# Changing a nanobody against ribosomal protein uL18

The target is bacterial large ribosomal subunit protein uL18.

Target sequence: MGKRTPRELRLRRHNRIRKRVFGTPERPRLNVFRSHVHIYAQVIDDTVGHTLVAASTNEKGWSGSPELTKTQEAALVGKLIAERALQAGITKVVFDRGGYKYHGRVKALAEAAREAGLNF

Starting nanobody, numbered sequentially along the chain: EVQLVESGGGLVQPGGSLTLSCAASGFTVSNHMVAWYRQAPGKKRELVAGIFSDGWKLYDDSVKGRFTISRDNAKNSVYLQMNSLRAEDTAVYYCARVDTRSLSGRADVWGQGTLVTVSS

Computed backbone of the complex, before any changes:
């Protein structure tokens, strides 16, 4: 039984915190993160560490409109991730707001995804 | 020829209601995203509401609960019901068709616009 290093202890604490929102194949994790100019959504099966579907304003083929706000773009990503999830047979998720407050772009994405038929 | 013709604009008092109509020709409205935009003097044109081919609806936050977009496929028309109008709603309202890759596409056909003035 060896001693654990301070680094190892920090990693264990970090992993425990992340496991509080855990996606299964039956109810995968809908994760959201955003950069300065883009927003990203992923539906993840945490049991195998695989992304099942994804959508973002940074993906190939995204051609935003100058008349849209960032919040409206987030709503479109929310609709898109829900459509892709439903096409893949995923109807239920557990939402992970990625450490962001539930407002603005994150809220717009989540509400659009729910409105498009994703249960969470 | 693909065309969009707006009608129904006019002068209305604050708190009043108005219905805008958008008659389409040369394409089927239910096969595209069709949206209402507005442009007030000195401001950028902005999306107000959109209806997707599958019936999903998108609203700007400033009009949620007051405006309703709808579609009549038999008349090949899209409508914007505007209730509880405010001075800030004064603008030229445009109907537009959005590209068939509708979730991130740009408007490719614009109507001429119809003026809505909200004033005492």
């Amino acid at each position: 039984m060896g001693k654990r290093t301070p680094r190892e202890l920090r990693l264990r604490r970090h992993n425990r915190i992340r496991k509080r929102v855990f996606g299964t194949p039956e109810r995968p994790r809908l994760n959201v993160f955003r950069s300065h100019v883009h927003i990203y959504a992923q539906v993840i099966d945490d049991t195998v560490g695989h992304t099942l579907v994804a959508a973002s304003t940074n993906e190939k083929g995204w051609s935003g409109s100058p008349e849209l706000t960032k919040t409206q773009e987030a709503a479109l990503v929310g609709k898109l991730i829900a459509e892709r999830a439903l096409q893949a047979g995923i109807t239920k998720v557990v939402f992970d707001r990625g450490g962001y407050k539930y407002h603005g772009r994150v809220k717009a994405l989540a509400e659009a995804a729910r409105e498009a038929g994703l249960n969470f | 020829e693909v065309q969009l013709v707006e009608s129904g604009g006019g002068l209305v008092q604050p708190g009043g209601s108005l219905t805008l109509s958008c008659a389409a020709s040369g394409f089927t409205v239910s096969n595209h995203m069709v949206a209402w935009y507005r442009q007030a003097p000195g401001k950028k044109r902005e999306l107000v509401a959109g209806i997707f081919s599958d019936g999903w609806k998108l609203y700007d936050d400033s009009v949620k609960g007051r405006f309703t977009i709808s579609r009549d496929n038999a008349k090949n028309s899209v409508y914007l019901q505007m209730n509880s109008l405010r001075a800030e709603d004064t603008a030229v309202y445009y109907c537009a068709r959005v590209d068939t890759r509708s979730l991130s596409g740009r408007a490719d056909v614009w109507g001429q616009g119809t003026l809505v003035t909200v004033s005492s």

Every structure and every effect on binding described here is a computed prediction, not a measurement.

## 1. W to F at position 56

The binder's W56, in CDR2, rests against target K79, A112 and A116. What does changing it to F do to binding?

Predicted binding is greatly reduced relative to the parent, the best design so far. No reliable pose emerges, perhaps because the smaller ring cannot span this helical patch.

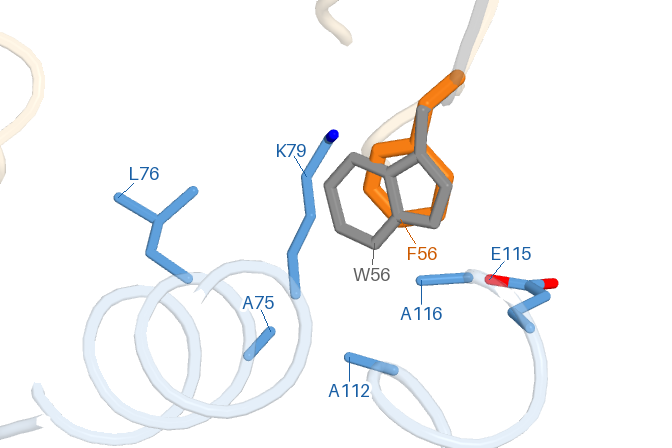
W to F at position 56, overlaid on the parent's pose, with the old side chain gray, the new one orange and target residues, including K79, A112 and A116, blue. Each close-up shows one of several predicted models, with close polar atoms joined by dashes; a bond that most other predictions lack is treated as absent in the text.

## 2. S to E at position 104

In CDR3, S104 touches target W62 and hydrogen bonds with S63 and G64. Would E tighten or loosen the grip?

Loosen it sharply, in the prediction. The binder has no dependable placement, suggesting that a long, charged side chain fits poorly against this target loop.

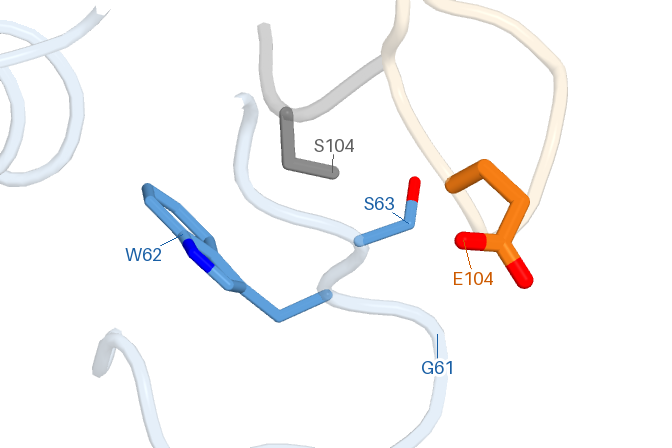
S to E at position 104, overlaid on the parent's pose near target G61, W62 and S63.

## 3. L to G at position 58

L58, in CDR2, only grazes target A75 and L76. Does G here give the target a stronger partner?

No, a much weaker one is predicted, with no trustworthy pose. Such light contacts do not explain the loss, though leucine may support neighbouring binder residues.

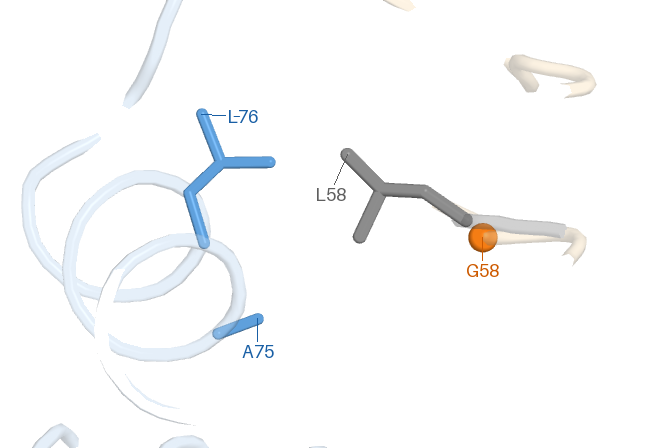
L to G at position 58, overlaid on the parent's pose near target A75 and L76.

## 4. G to D at position 105

G105, in CDR3, brushes target S63 and S65. How does binding respond to D?

Modelled binding falls steeply, and the arrangement of the complex becomes uncertain. A carboxylate may be costly to bury here without a positive partner.

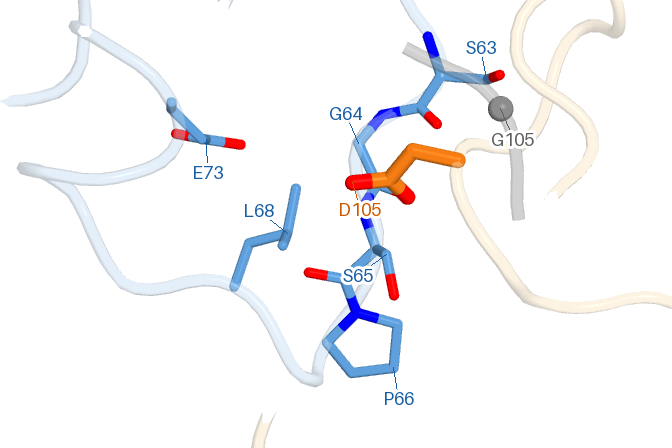
G to D at position 105, overlaid on the parent's pose near target S63, S65, L68 and E73.

## 5. W to M at position 56

The parent's W56 lies against target K79, A112 and A116. Would M strengthen or weaken the hold?

Weaken it, by prediction. Methionine reaches the same target residues and also E115, but a flexible chain probably covers them less firmly than the broad, rigid indole.

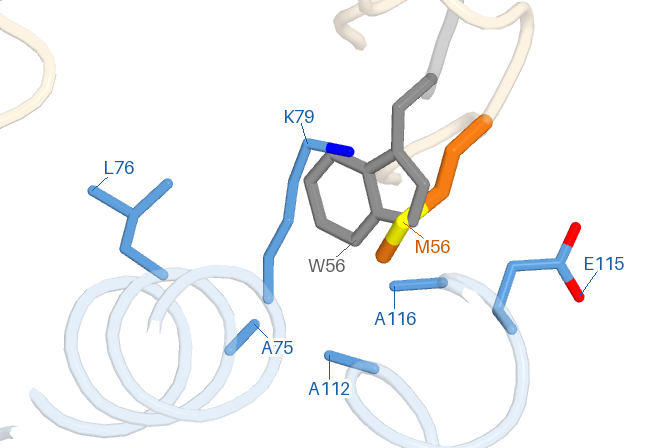
W to M at position 56, with target K79, A112, E115 and A116.

## 6. S to R at position 104

The binder's S104 sits against target W62 and hydrogen bonds with S63 and G64. Is the R variant a stronger partner?

No, it is expected to be far weaker. No convincing pose is found. A positive residue fares as badly as a negative one, so size may matter more than the sign of the charge.

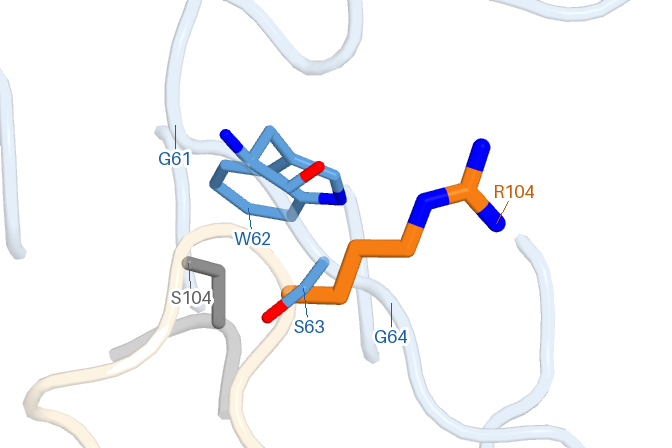
S to R at position 104, overlaid on the parent's pose near target W62, S63 and G64.

## 7. L to R at position 58

The binder's L58 makes glancing contact with target A75 and L76. What is the consequence of R?

Greatly reduced predicted binding, with the binder's placement unresolved. A long, charged group may be unwelcome beside these nonpolar helix residues.

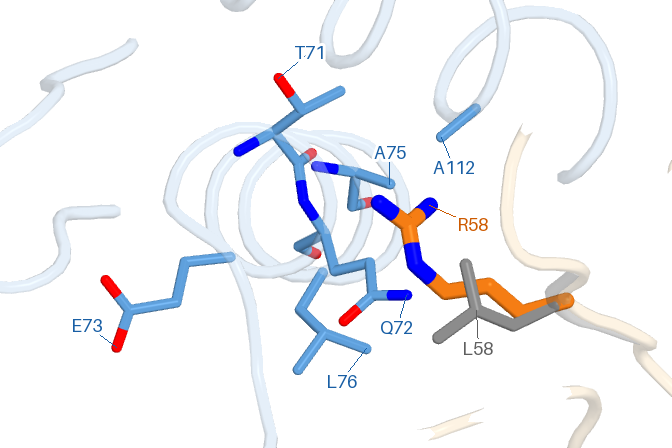
L to R at position 58, overlaid on the parent's pose near target Q72, A75 and L76.

## 8. F to Y at position 52

F52, in CDR2, presses against target L76 and K79. Would Y tighten or loosen the grip?

The computed grip is much looser, and no pose is reliable. Tyrosine adds only a hydroxyl, which may lack room or a hydrogen bond partner.

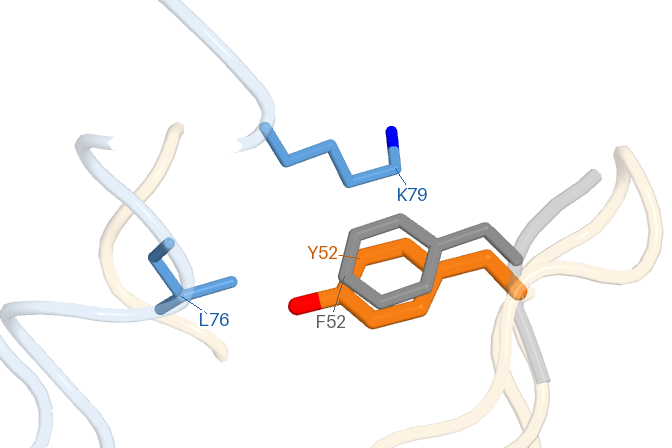
F to Y at position 52, with target L76 and K79.

## 9. S to K at position 104

The parent's S104 meets the target loop at W62, S63 and G64. Does K make a stronger partner?

No, a far weaker one in the prediction, without a settled pose. Together with E and R, this suggests that the close approach to the loop excludes long, charged side chains.

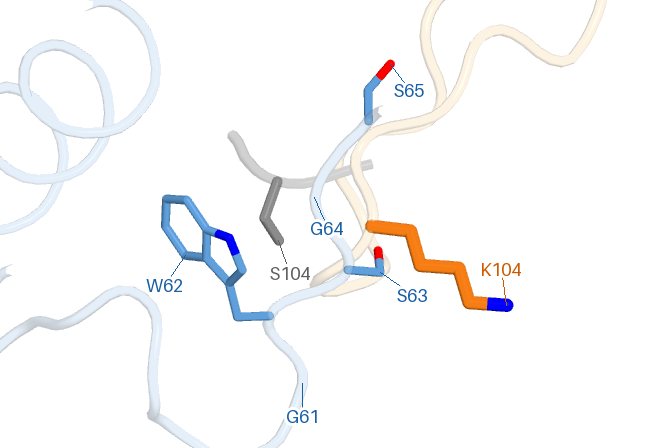
S to K at position 104, overlaid on the parent's pose near target W62, S63 and G64.

## 10. G to M at position 105

The binder's G105 lightly touches target S63 and S65. What does M do to binding?

Predicted binding is enhanced, and this variant becomes the parent. Methionine nestles against target L68 and L76, probably filling nonpolar space that glycine leaves empty and aspartate suits poorly. Elsewhere, binder W56 gains contact with target A75, while binder L47 loses its packing against target Q72. Binder S104 gives up its packing on target W62 and its hydrogen bond to the S63 backbone.

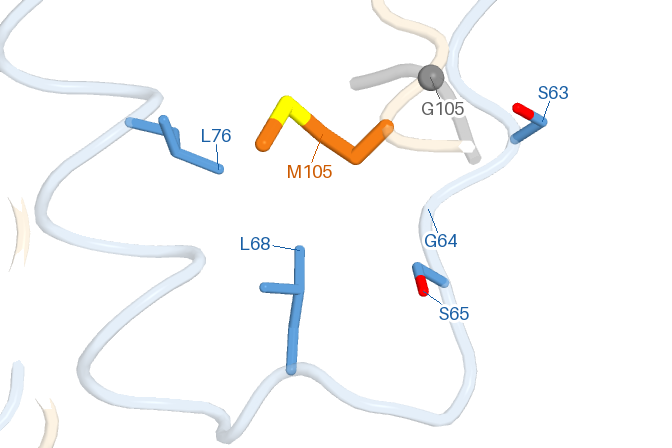
G to M at position 105, with target S63, S65, L68 and L76.

## 11. S to T at position 102

S102, in CDR3, skims target G61 and W62. Would T tighten or loosen the grip?

Likely neither: predicted binding is about the same, and the parent keeps serine. Threonine touches those residues just as lightly, so its extra methyl seems to add little.

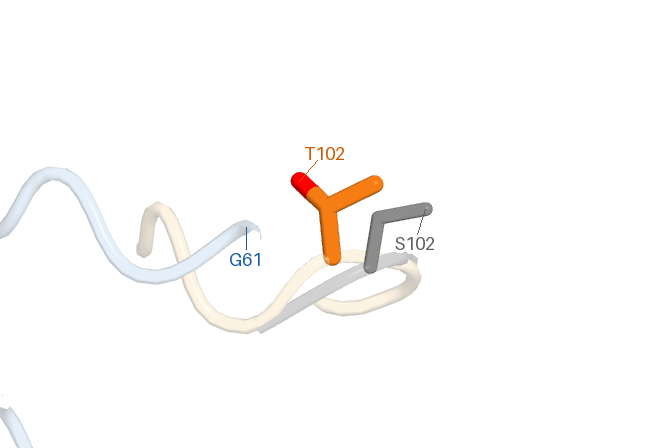
S to T at position 102, with target G61.

## 12. F to Y at position 52, alongside M105

The binder's F52 still leans on target L76 and K79. Does Y give a stronger partner now that the parent carries M105?

No, a much weaker one is predicted. This time tyrosine keeps the ring's contacts, and binder W56 gains one with target L76. The contacts do not explain the drop; burying the hydroxyl may be the cost.

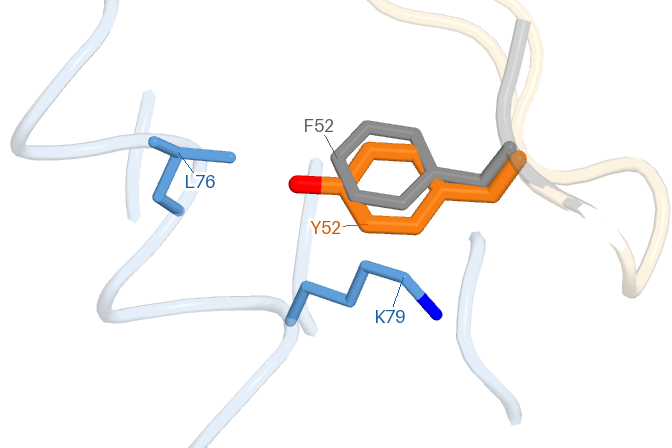
F to Y at position 52, beside target L76 and K79.

## 13. D to H at position 54

D54, in CDR2, forms a salt bridge with target K79 while lying near the like-charged E83. How does H affect binding?

Computed binding drops heavily, leaving no credible pose. Histidine is mostly neutral, so losing the salt bridge probably outweighs any relief from repulsion.

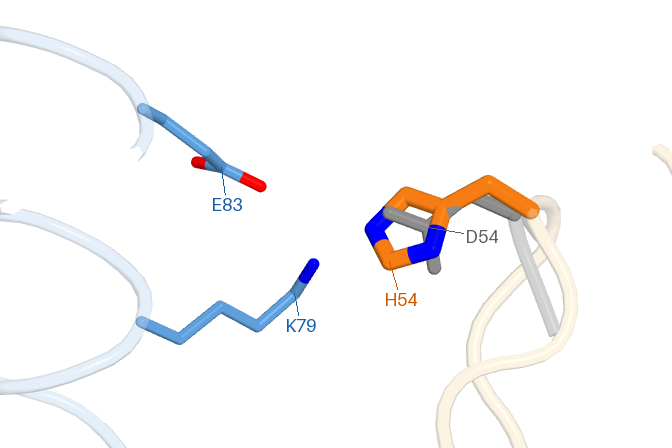
D to H at position 54, overlaid on the parent's pose near target K79 and E83.

## 14. F to E at position 52

The ring of binder F52 covers target L76 and K79. Would E firm up or relax the hold?

The predicted hold is far weaker, and the docking is uncertain. Glutamate could in principle pair with lysine, but this spot appears to need a nonpolar surface.

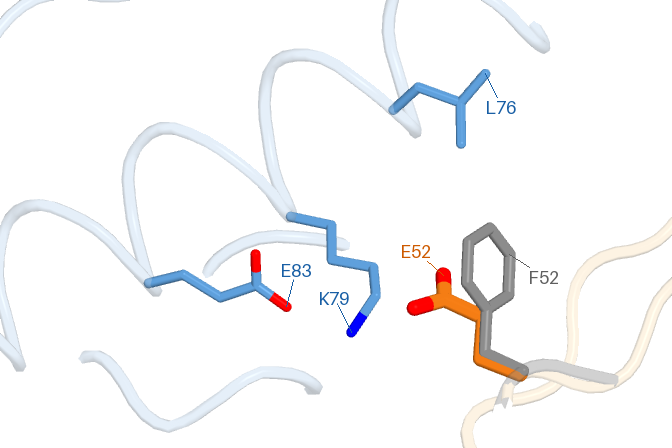
F to E at position 52, overlaid on the parent's pose near target L76, K79 and E83.

## 15. W to Y at position 56

In this parent, W56 contacts target A75, K79, A112 and E115. Does Y offer the target a stronger partner?

No, the expectation is a much weaker one, with no secure pose. As with F, being aromatic seems insufficient without tryptophan's reach.

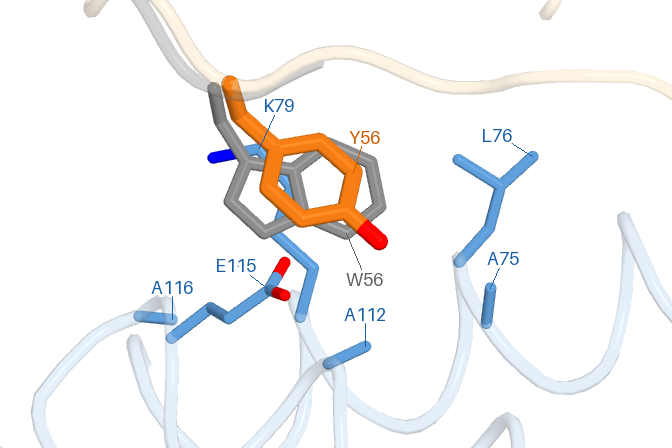
W to Y at position 56, with target A75, K79, A112 and E115.

## 16. M to H at position 105

The binder's M105 lies against target L68 and L76. What follows from changing it to H?

Enhanced predicted binding, so H105 is carried forward. Histidine keeps target L76 and exchanges L68 for W62. It hydrogen bonds to the target's S63 backbone through both its side chain and its backbone, and its backbone also bonds to S65.

Binder L103 gains a backbone hydrogen bond with target S63, and binder L47 regains its packing against target Q72. A ring that can both pack and hydrogen bond probably suits this junction of nonpolar helix surface and polar loop.

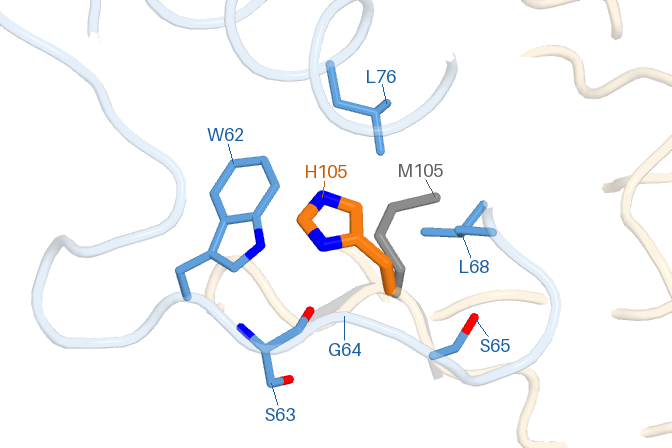
M to H at position 105, with target W62, S63, S65, L68 and L76.

## 17. L to I at position 58

The binder's L58 now grazes target Q72, A75 and L76. Would I tighten or loosen the grip?

Loosen it, in the model. Isoleucine sits more closely against target Q72 and L76, but binder H105 loses its hydrogen bonds to target S63. Branching near the backbone may shift the fit, consistent with a supporting role for leucine's shape.

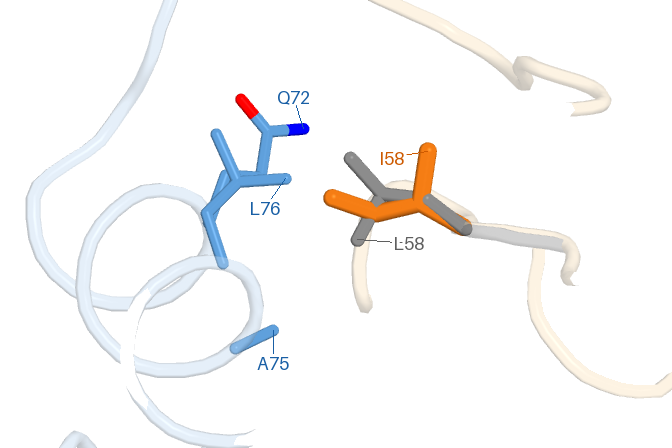
L to I at position 58, with target Q72, A75 and L76.

## 18. D to Q at position 54

The parent's D54 pairs with target K79, close to the negative E83. Is the Q variant a stronger partner?

No, it is predicted to be far weaker. Glutamine hydrogen bonds to target E83, but the salt bridge is gone. As with H, the missing negative charge is the likely cause.

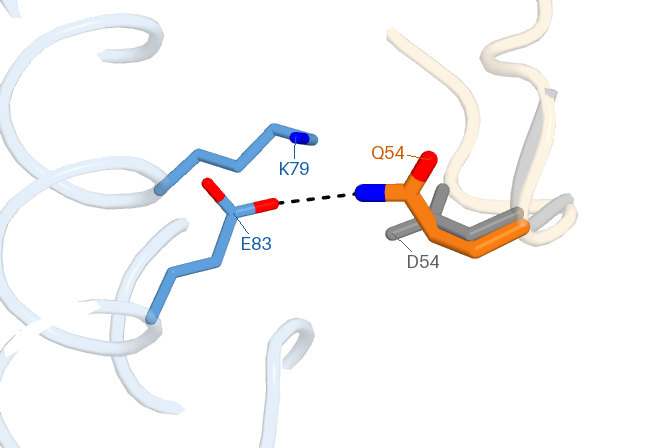
D to Q at position 54, with target K79 and E83.

## 19. H to N at position 105

The binder's H105 touches target W62 and L76 and hydrogen bonds with S63 and S65. What does N do to binding?

Predicted binding is reduced, so histidine stays. Asparagine retains only the contact with target L76. Polarity alone seems inadequate without the ring's size and geometry.

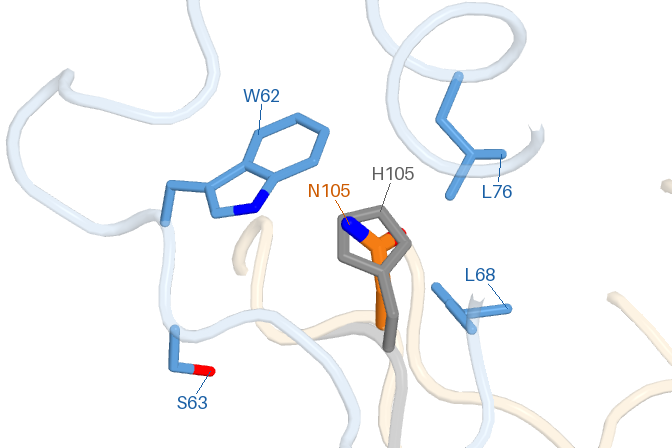
H to N at position 105, with target W62, S63, L68 and L76.

## What does this target want from a binder?

The best design is variant 16, which differs from the start only by G to H at position 105. Its predicted binding is far better than the start's, and its interface is modelled with confidence.

Final sequence: EVQLVESGGGLVQPGGSLTLSCAASGFTVSNHMVAWYRQAPGKKRELVAGIFSDGWKLYDDSVKGRFTISRDNAKNSVYLQMNSLRAEDTAVYYCARVDTRSLSHRADVWGQGTLVTVSS

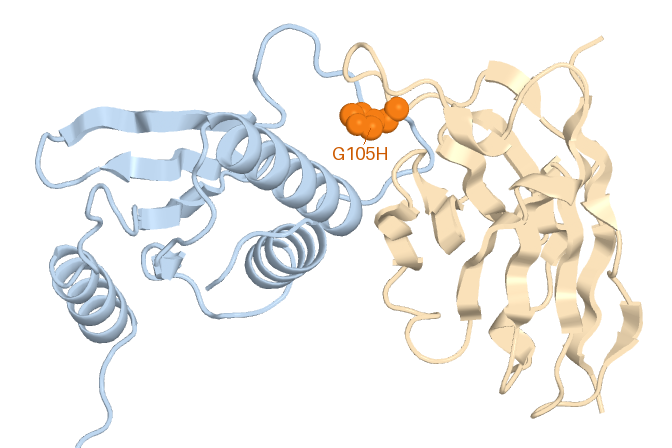
The whole final complex, with the target pale blue, the binder pale orange and the changed side chain, H105, as orange spheres.

In CDR2, the predictions favor a nonpolar ring at position 52 against target L76 and K79, a negative charge at 54 to pair with target K79, and tryptophan at 56 to span the helical surface around target A75, K79 and A112. Leucine is preferred at 58 despite its light contact.

In CDR3, they favor a small residue such as serine at 104 and histidine at 105, which links target L76 to the loop around W62 and S63. Binder L103 also holds that loop. In the framework, Y37, R45, L47 and W110 surround target E67, and binder D60 hydrogen bonds to target Q72, though no variant tests these residues or L103.

The predictions argue against polar groups at binder position 52, losing the charge at 54, smaller side chains at 56, G, R or I at 58, long charged residues at 104, and aspartate at 105.